# Antibody Fv edits against a bacterial DUF5615 domain-containing protein

Target sequence: MKVLLDECVPRKFAALLPGHSVTTVVQAGWKGIANGELLKTASENFDVFISVDRNISFQLNVYAVPVAIIVIHSLSTRLKDIQKFAPAVLKILEQPLTKNFYHVGD

Starting Fv, numbered sequentially along each chain: VH: EVKLVESGGDLVKPGGSLKLSCAASGFTFDNYWMSWVRQTPDKRLEWVATIIFVGSPTYYPDSVKGRFTISRDNAKNTLYLQMSSLKSEDTAMYYCARGSSQYFYAMDYWGQGTTVTVSS VL: DIELTQSPSSLTVTAGEKVTMSCKSSQSLDYDDDDDLVLTWYQQKPGQPPKLLIYWASTRDSGVPDRFTGSGSGRDFTLTISSVQAEDLAVYYCQNDDVKSSTFGAGTKLELK

Predicted structure:
């Protein structure tokens, strides 16, 4: 799948998602764009967005989201603290996805 | 086997135009960012253009912005570089390169190149 | 913007020797995290296109022998070949990434006696 990592997700998390094409928001030149606008812009190129922003569901209409969204719930967003969730993220990516929220973590 | 084959390099006069092609095979083309990188006669490497999966957005250095256009045809597995207003400093070997799936700025496969010479 | 200075411009060594080459950046190559360095190394053998060796300063691409080691941080990066083989004769380029531009060093040419 074509995966977009939110700005706060460490880019080396991409190395934990083999078999997928991973791009970060910063690499695409989309730093600082609000989540709603970002996802509309990204929907032409990406199948799934991965975020650590717990508030993203309050900002978006669940039935109108343009891509599948995976939210990683962790106290810290550093690679050493979120890398343990990569197997669960991969399991979600290996199934048919709907344009909805998927949750991973604590 | 991943293959990238460039074509369309030629001798052109300053101010001229040229379109390069890159035929891709051995991978799912539309899953990859694609780039053009050139190598000048002094062996320096210069990034020229990058394009995302579906053809937009595109990215250019200031040295070619407005003169060069990168495009792709995913149905034909082909990358293009349209060059116009060519200058002598555009003389180079032009490589087609595939961005890595984990980090597209790291170009993990390169073609053999096609030579563009801009001379009076 | 960012300039990369590679040194030395060329090296002549005997097979089996350890080789170290330098890539120095005019600015720090941090990517919002001190552990996430945006430096790539390529190998270009005579008559061939460049080949990816190392990305993120220290991560080897698939199939790259473990005699190749990238290291460094901030502005100072090195590529080390622990025991040079005949097939390592090439020019080695470093590259930084930037959303608006990508800059290559001028290269370090490795030759055997």
């Amino acid at each position: 799948m074509k995966v977009l990592l939110d700005e706060c997700v460490p880019r080396k998390f991409a190395a934990l998602l083999p078999g997928h094409s991973v791009t970060t928001v910063v690499q695409a030149g989309w730093k600082g764009i609000a989540n709603g606008e970002l996802l509309k812009t990204a929907s032409e190129n990406f199948d799934v967005f991965i975020s650590v922003d717990r508030n993203i569901s309050f900002q978006l209409n669940v039935y109108a989201v343009p891509v599948a969204i995976i939210v990683i719930h962790s106290l810290s967003t550093r690679l050493k603290d979120i890398q343990k969730f990569a197997p669960a993220v991969l399991k979600i990516l290996e199934q048919p996805l709907t344009k909805n929220f998927y949750h991973v973590g604590d | 086997e991943v293959k990238l084959v460039e074509s369309g390099g030629d001798l052109v006069k300053p101010g001229g135009s040229l379109k390069l092609s890159c035929a891709a095979s051995g991978f799912t083309f539309d899953n990859y960012w694609m780039s053009w990188v050139r190598q000048t006669p002094d062996k320096r490497l210069e990034w020229v253009a990058t394009i995302i999966f579906v053809g937009s957005p595109t990215y250019y250095p200031d040295s070619v912005k407005g003169r060069f256009t990168i495009s792709r045809d995913n149905a034909k597995n082909t990358l293009y570089l349209q060059m116009s207003s060519l200058k002598s400093e555009d003389t180079a070997m032009y490589y087609c390169a595939r961005g890595s799936s984990q980090y597209f700025y790291a170009m993990d496969y390169w073609g053999q190149g096609t030579t563009v010479t801009v001379s009076s | 913007d960012i300039e990369l200075t590679q040194s030395p411009s060329s090296l002549t060594v005997t097979a089996g020797e350890k080789v170290t080459m330098s890539c120095k950046s005019s600015q720090s190559l941090d990517y919002d995290d001190d552990d996430d360095l945006v430096l790539t190394w390529y190998q270009q053998k005579p008559g061939q296109p460049p080949k990816l060796l190392i990305y993120w300063a220290s991560t080897r691409d698939s199939g790259v022998p473990d005699r190749f080691t990238g290291s460094g941080s901030g502005r100072d990066f090195t590529l080390t070949i622990s025991s040079v083989q005949a097939e390592d004769l090439a020019v080695y380029y470093c590259q930084n990434d930037d959303v608006k531009s990508s800059t290559f060093g001028a290269g370090t040419k490795l030759e055997l006696k």

All structures and outcomes described here were computed, not measured.

## 1. VH F53K/P57F and VL D32E/D35I

In the starting design, the first reference, VH F53 packed against target K2, S21, N45 and F46, and VH P57 against target W30. The VL D35 backbone hydrogen-bonded to target K12, while VL D32 had no steady contact. The variant's predicted engagement faded sharply. No reliable pose emerged, although placing lysine near target K2 may have been unfavorable.

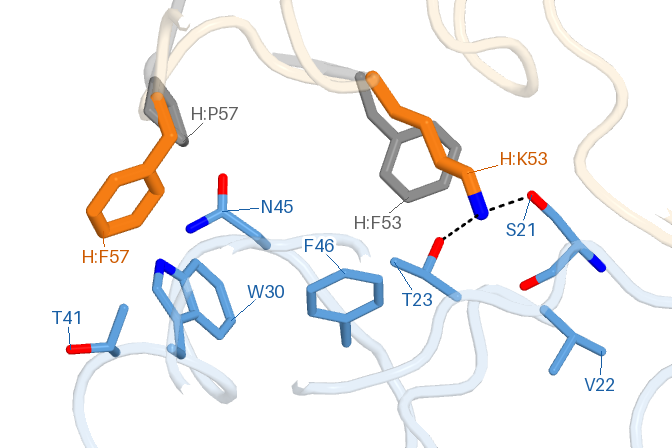
VH F53K/P57F near target S21, W30, N45 and F46, with old side chains gray, new ones orange and target residues blue. Here and below, any dashes link polar atoms that lie close in one sampled model; some don't hold up in repeat predictions, and the text doesn't count them.

## 2. VH D30Y/S56F and VL D33E

VH D30 grazed target K2, the VH S56 backbone hydrogen-bonded to target N45, and VL D33 had no steady contact. The predicted binding outlook was strongly negative. The variant could not be placed confidently, so crowding by the two new rings remained conjecture.

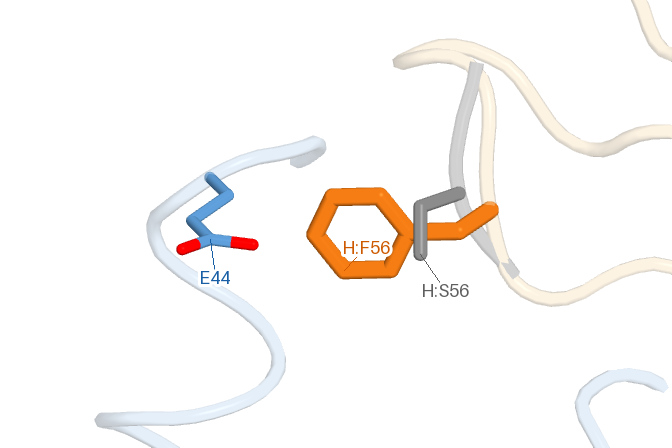
VH S56F near target E44, with the variant laid onto the reference pose.

## 3. VH F53Y/Y105H and VL V38D/W56Q

VH F53 lay against target K2, S21, N45 and F46, and VL W56 against target R11, K12 and A15. VH Y105 brushed target Q27, and VL V38 brushed target R11. With these edits, the target was predicted to be held far more weakly. The pose was uncertain, but altering two aromatic packing residues together was a plausible cause.

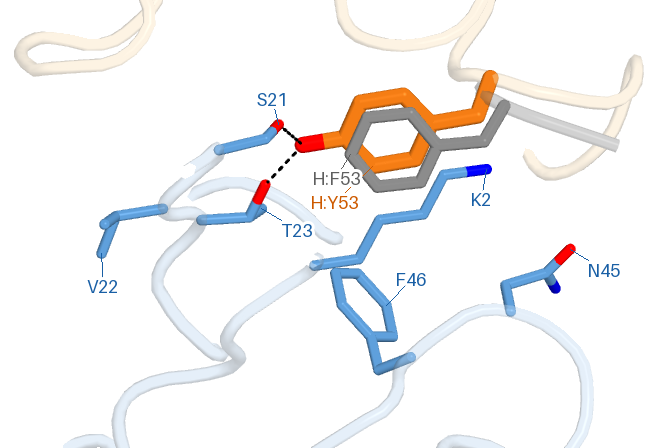
VH F53Y near target K2, S21, N45 and F46.

## 4. VH N31D/S101N/Y103G and VL L37Y

The backbones of VH N31 and S101 hydrogen-bonded to target S21 and V22, respectively. VH Y103 packed on target Q27, and VL L37 grazed target R11. For this combination, predicted binding improved, and it became the reference.

Both backbone bonds persisted, VH N101 packed on target S21, and VH G103 added a second backbone bond to target V22. VL Y37 remained peripheral, and VH F53 and F104 lost some packing. Glycine's flexibility may have let CDR-H3 pair more closely with the target strand, though no edit was tested alone.

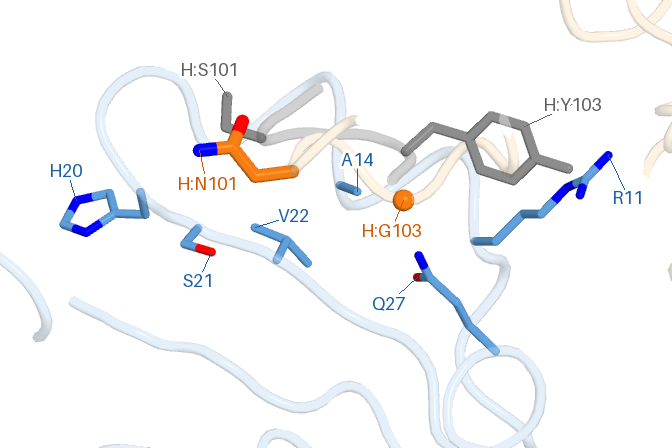
VH S101N/Y103G near target S21, V22 and Q27.

## 5. VL V38S/V99T

VL V38 only skimmed target R11, as VL V99 did target V26 through G29. As a result of the pair, predicted affinity was gained, and both edits were carried forward.

VL T99 packed on target Q27 and hydrogen-bonded to its backbone, consistent with threonine offering a hydroxyl in a valine-like shape. VL S38 still scarcely reached target R11, but VL D32, D33 and D34 gained contacts with target R11, R78 and L79, respectively, suggesting that CDR-L1 had settled closer.

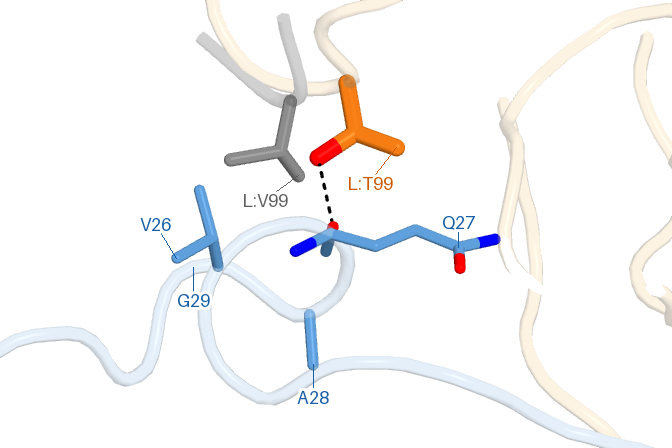
VL V99T near target V26, Q27, A28 and G29.

## 6. VH V54H/G99L and VL D30L

VH V54 packed on target E44 and N45, with a backbone hydrogen bond to the latter. VH G99 and VL D30 had no steady contacts. Once edited, the Fv became a tighter predicted binder and the new reference.

VH H54 kept the contacts with target N45, and neither leucine engaged the target. VH F53 traded packing on target N45 for S21. These contacts did not explain the gain.

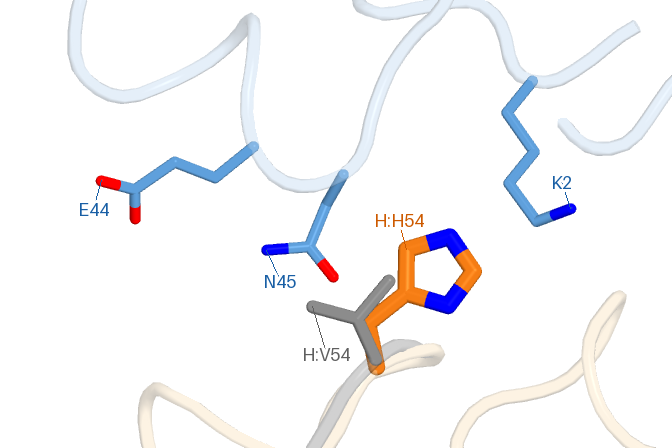
VH V54H near target K2, E44 and N45.

## 7. VH F53S/P57L

VH F53 rested on target K2, S21 and F46, and VH P57 on target W30. Predicted engagement fell steeply. VH L57 still packed on target W30, but VH S53 merely grazed target K2, and VH D31 lost its salt bridge to that lysine. Serine was probably too small to fill the ring's place and support neighboring contacts.

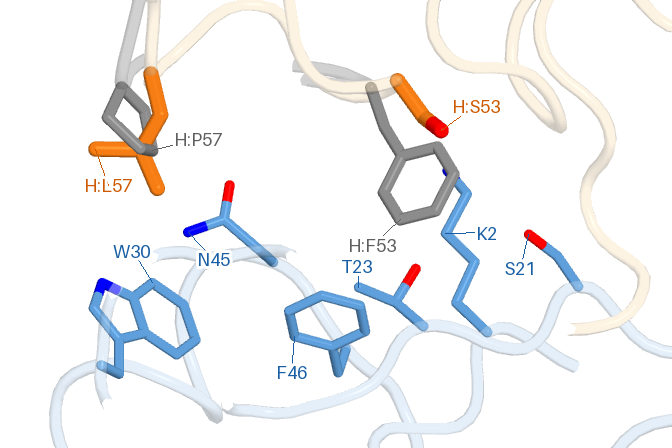
VH F53S/P57L near target K2, S21, W30 and F46.

## 8. VH W33D/N101S and VL T99V

VH W33 hydrogen-bonded to target T23 and covered target T23, Q27 and A28. VH N101 contacted target S21 and V22, and VL T99 bonded to the target Q27 backbone. The computed outlook was much poorer.

VH S101 preserved its contacts, VL V99 kept only packing, and VH D33 made just a hydrogen bond to target Q27. VH I52 also lost its packing. Removing the broad indole surface likely contributed.

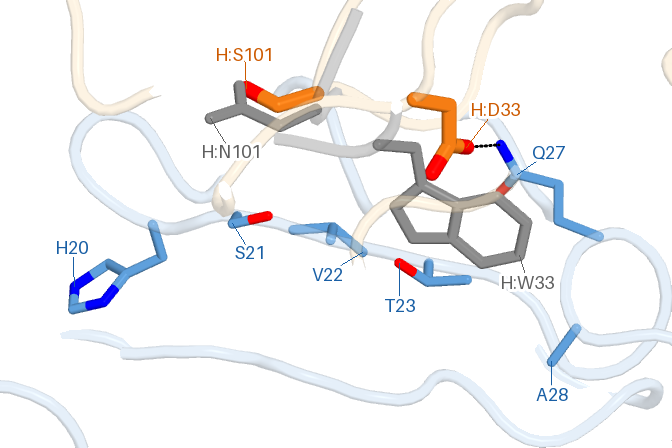
VH N101S/W33D near target S21, V22, T23, Q27 and A28.

## 9. VH I52V/P57F and VL D33R/Y37F

VH I52 packed on target N45 and F46, and VH P57 on target W30. VL D33 packed on and backbone-bonded to target R78, while VL Y37 grazed target R11. This variant was expected to hold the target more weakly.

The shorter VH V52 lost target F46, whereas VH F57 added target T41. VL R33 turned to target C8 and T77, and VL F37 stayed marginal. Lost hydrophobic packing or an arginine beside target R78 could have been responsible.

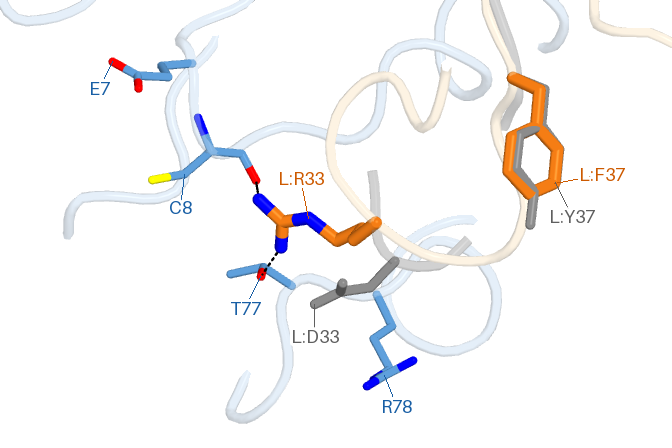
VL D33R/Y37F near target C8, T77 and R78.

## 10. VH Y59G and VL D32E/D97E

VH Y59 packed on target A28 and bonded to its backbone. VL D32 bonded to the target R11 backbone, and VL D97 formed a salt bridge with that arginine. Here, predicted binding worsened.

VH G59 and VL E97 made no steady contacts. VL E32 reached target V26 and paired with target K31, but approached the like-charged target E7. Side-chain length apparently mattered even with charge conserved, although the missing tyrosine could also account for the decline.

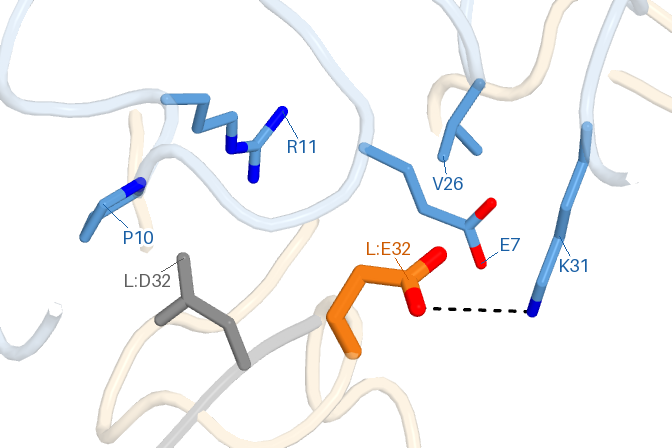
VL D32E near target E7, R11, V26 and K31.

## 11. VH Y105W and VL K100I

VH Y105 brushed target Q27, and VL K100 had no steady contact. Predicted affinity was neither appreciably gained nor lost, and the reference was retained.

VH W105 packed on target T23 and Q27, while VL I100 grazed target Q27 and A28. The added packing may have been offset, since VH W33 and Y59 lost some of theirs and VH G103 lost its bond to target V22.

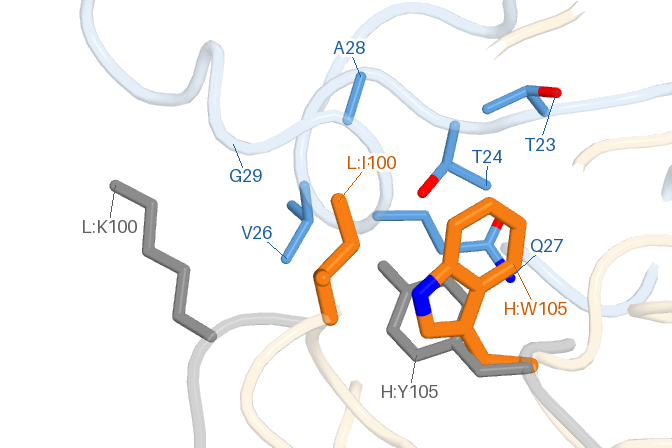
VH Y105W and VL K100I near target T23, Q27 and A28.

## 12. VH W33D/F53S

VH W33 covered target T23, Q27 and A28, and VH F53 covered target K2, S21 and F46. After both substitutions, the Fv was a far weaker predicted binder. VH D33 bonded only to target Q27, and VH S53 hardly reached target K2. As in rounds 7 and 8, small polar residues seemed unable to replace these rings.

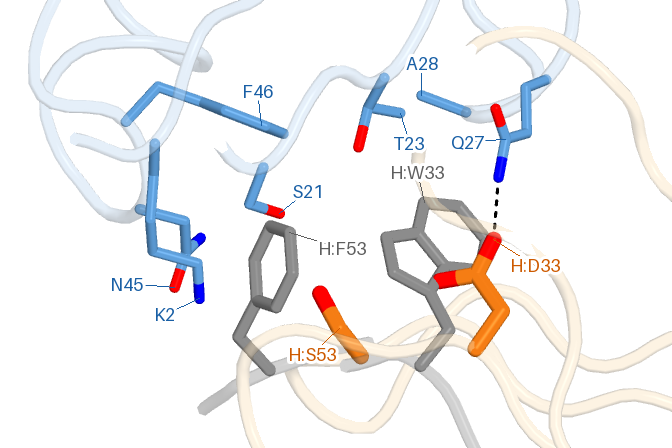
VH W33D/F53S near target K2, S21, T23, Q27 and F46.

## 13. VH D30Q/G103E

The backbones of VH D30 and G103 hydrogen-bonded to target K2 and V22, respectively. Modelled engagement dropped greatly. Both bonds disappeared, as did those from VL D32 and D33 to target R11 and R78. VH E103 formed a salt bridge with target R11, possibly at the expense of the surrounding loops' fit.

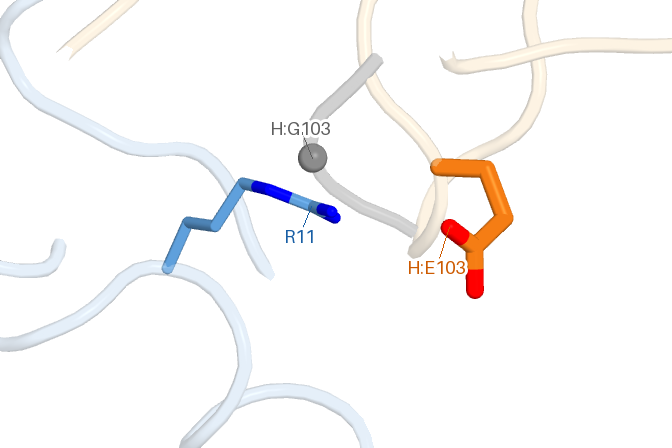
VH G103E near target R11, with the reference laid onto the new pose.

## 14. VH D30N and VL D36H

VH D30 bonded through its backbone to target K2. VL D36 formed a salt bridge with target R11 and packed on target K12. The predicted outlook was decidedly worse. VH N30 kept its bond and VL H36 its packing, but the salt bridge vanished. Both edits removed negative charge near basic target residues, a likely cause.

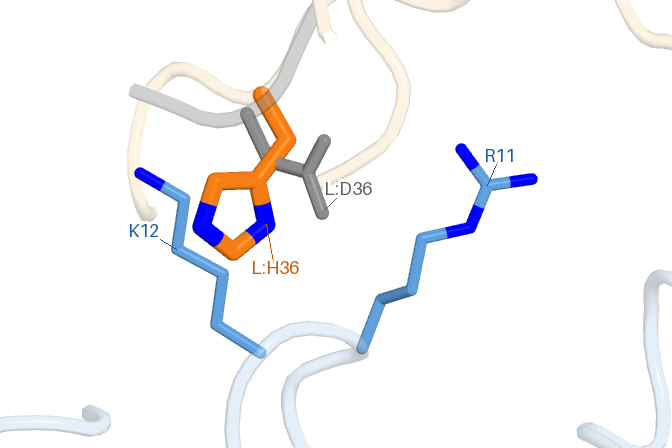
VL D36H near target R11 and K12.

## 15. VH N101S/G103L

VH N101 packed on target S21, and both old residues paired with the target V22 backbone. The edited Fv was predicted to grip less tightly. VH S101 retained its contacts, whereas VH L103 had no steady ones, although VH Q102 and F104 each gained one. As in round 13, a side chain at VH 103 appeared to hinder backbone pairing.

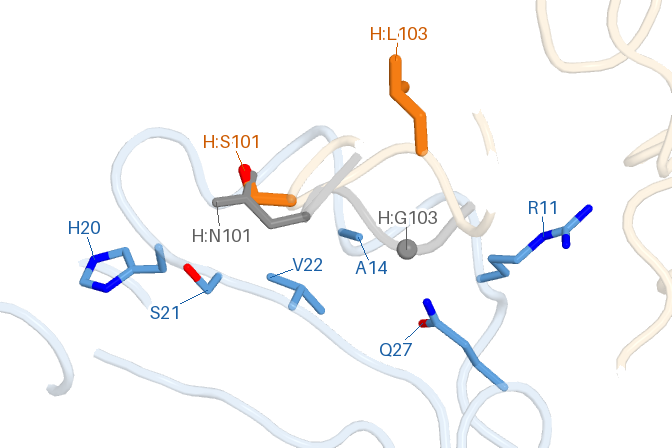
VH N101S/G103L near target S21 and V22.

## 16. VH D30Y/H54D/F104H and VL D34Y

VH D30 bonded to target K2, VH H54 bonded to and packed on target N45, and VH F104 grazed target R11 and Q27. VL D34 packed on target P10, R78 and L79, with a salt bridge to R78 and a hydrogen bond to the L79 backbone. For this set, computed binding deteriorated greatly.

VH Y30 added packing on target K2, VH D54 kept only its backbone bond, and VH H104 disengaged. VL Y34 scarcely touched target R78 and L79, suggesting that a compact carboxylate suited this site better.

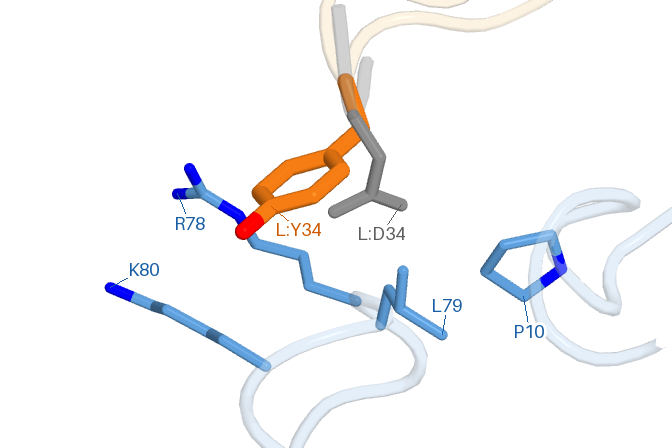
VL D34Y near target P10, R78 and L79.

## 17. VH W33S and VL D33T/S38D

VH W33 engaged target T23, Q27 and A28, VL D33 contacted target R78, and VL S38 hydrogen-bonded to target R11. Much predicted affinity was lost. VL T33 kept its backbone bond and VL D38 formed a salt bridge with target R11, but VH S33 had no steady contact. Losing the indole was again a plausible cause.

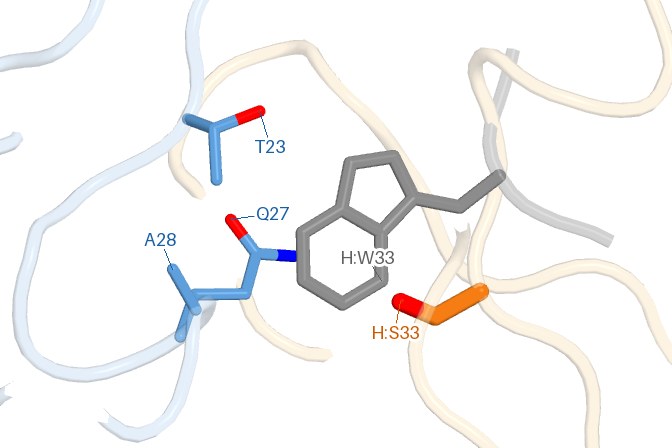
VH W33S near target T23, Q27 and A28.

## The final design and the target's preferences

The round 6 design was best overall, with a confidently modelled interface and far better predicted binding than the start. It carried VH N31D/V54H/G99L/S101N/Y103G and VL D30L/L37Y/V38S/V99T.

Final Fv: VH: EVKLVESGGDLVKPGGSLKLSCAASGFTFDDYWMSWVRQTPDKRLEWVATIIFHGSPTYYPDSVKGRFTISRDNAKNTLYLQMSSLKSEDTAMYYCARLSNQGFYAMDYWGQGTTVTVSS VL: DIELTQSPSSLTVTAGEKVTMSCKSSQSLLYDDDDDYSLTWYQQKPGQPPKLLIYWASTRDSGVPDRFTGSGSGRDFTLTISSVQAEDLAVYYCQNDDTKSSTFGAGTKLELK

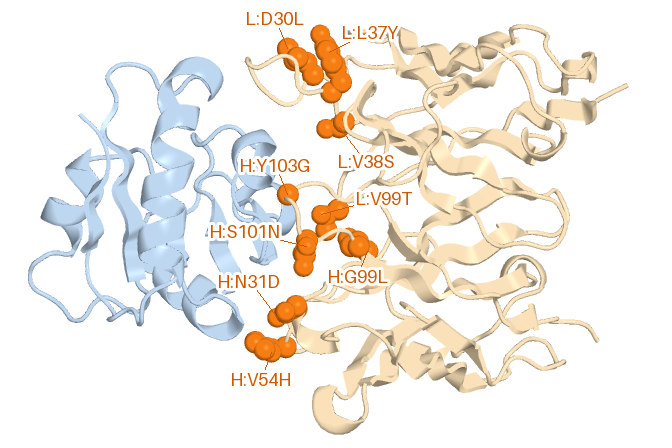
The final complex, with the target pale blue, the Fv pale orange and side chains differing from the start as orange spheres.

Since every round combined edits, preferences at single positions remained inferences. The predictions favored large hydrophobic residues over the target's strand and adjoining surface: VH W33 on target T23, Q27 and A28, VH I52 and F53 on target F46, and VH Y59 on target A28. They also favored backbone pairing with target V22 through VH N101 and a flexible G103, and a VL T99 hydroxyl beside target Q27.

Basic target residues were best met by short acidic side chains: VH D30 and D31 near target K2, VL D34 at target R78, and VL D36 and D97 at target R11, with VL D32 and W56 alongside. The predictions argued against shrinking the aromatic anchors, adding bulk at VH 103, and neutralizing or lengthening these aspartates, even when the variant offered a new salt bridge.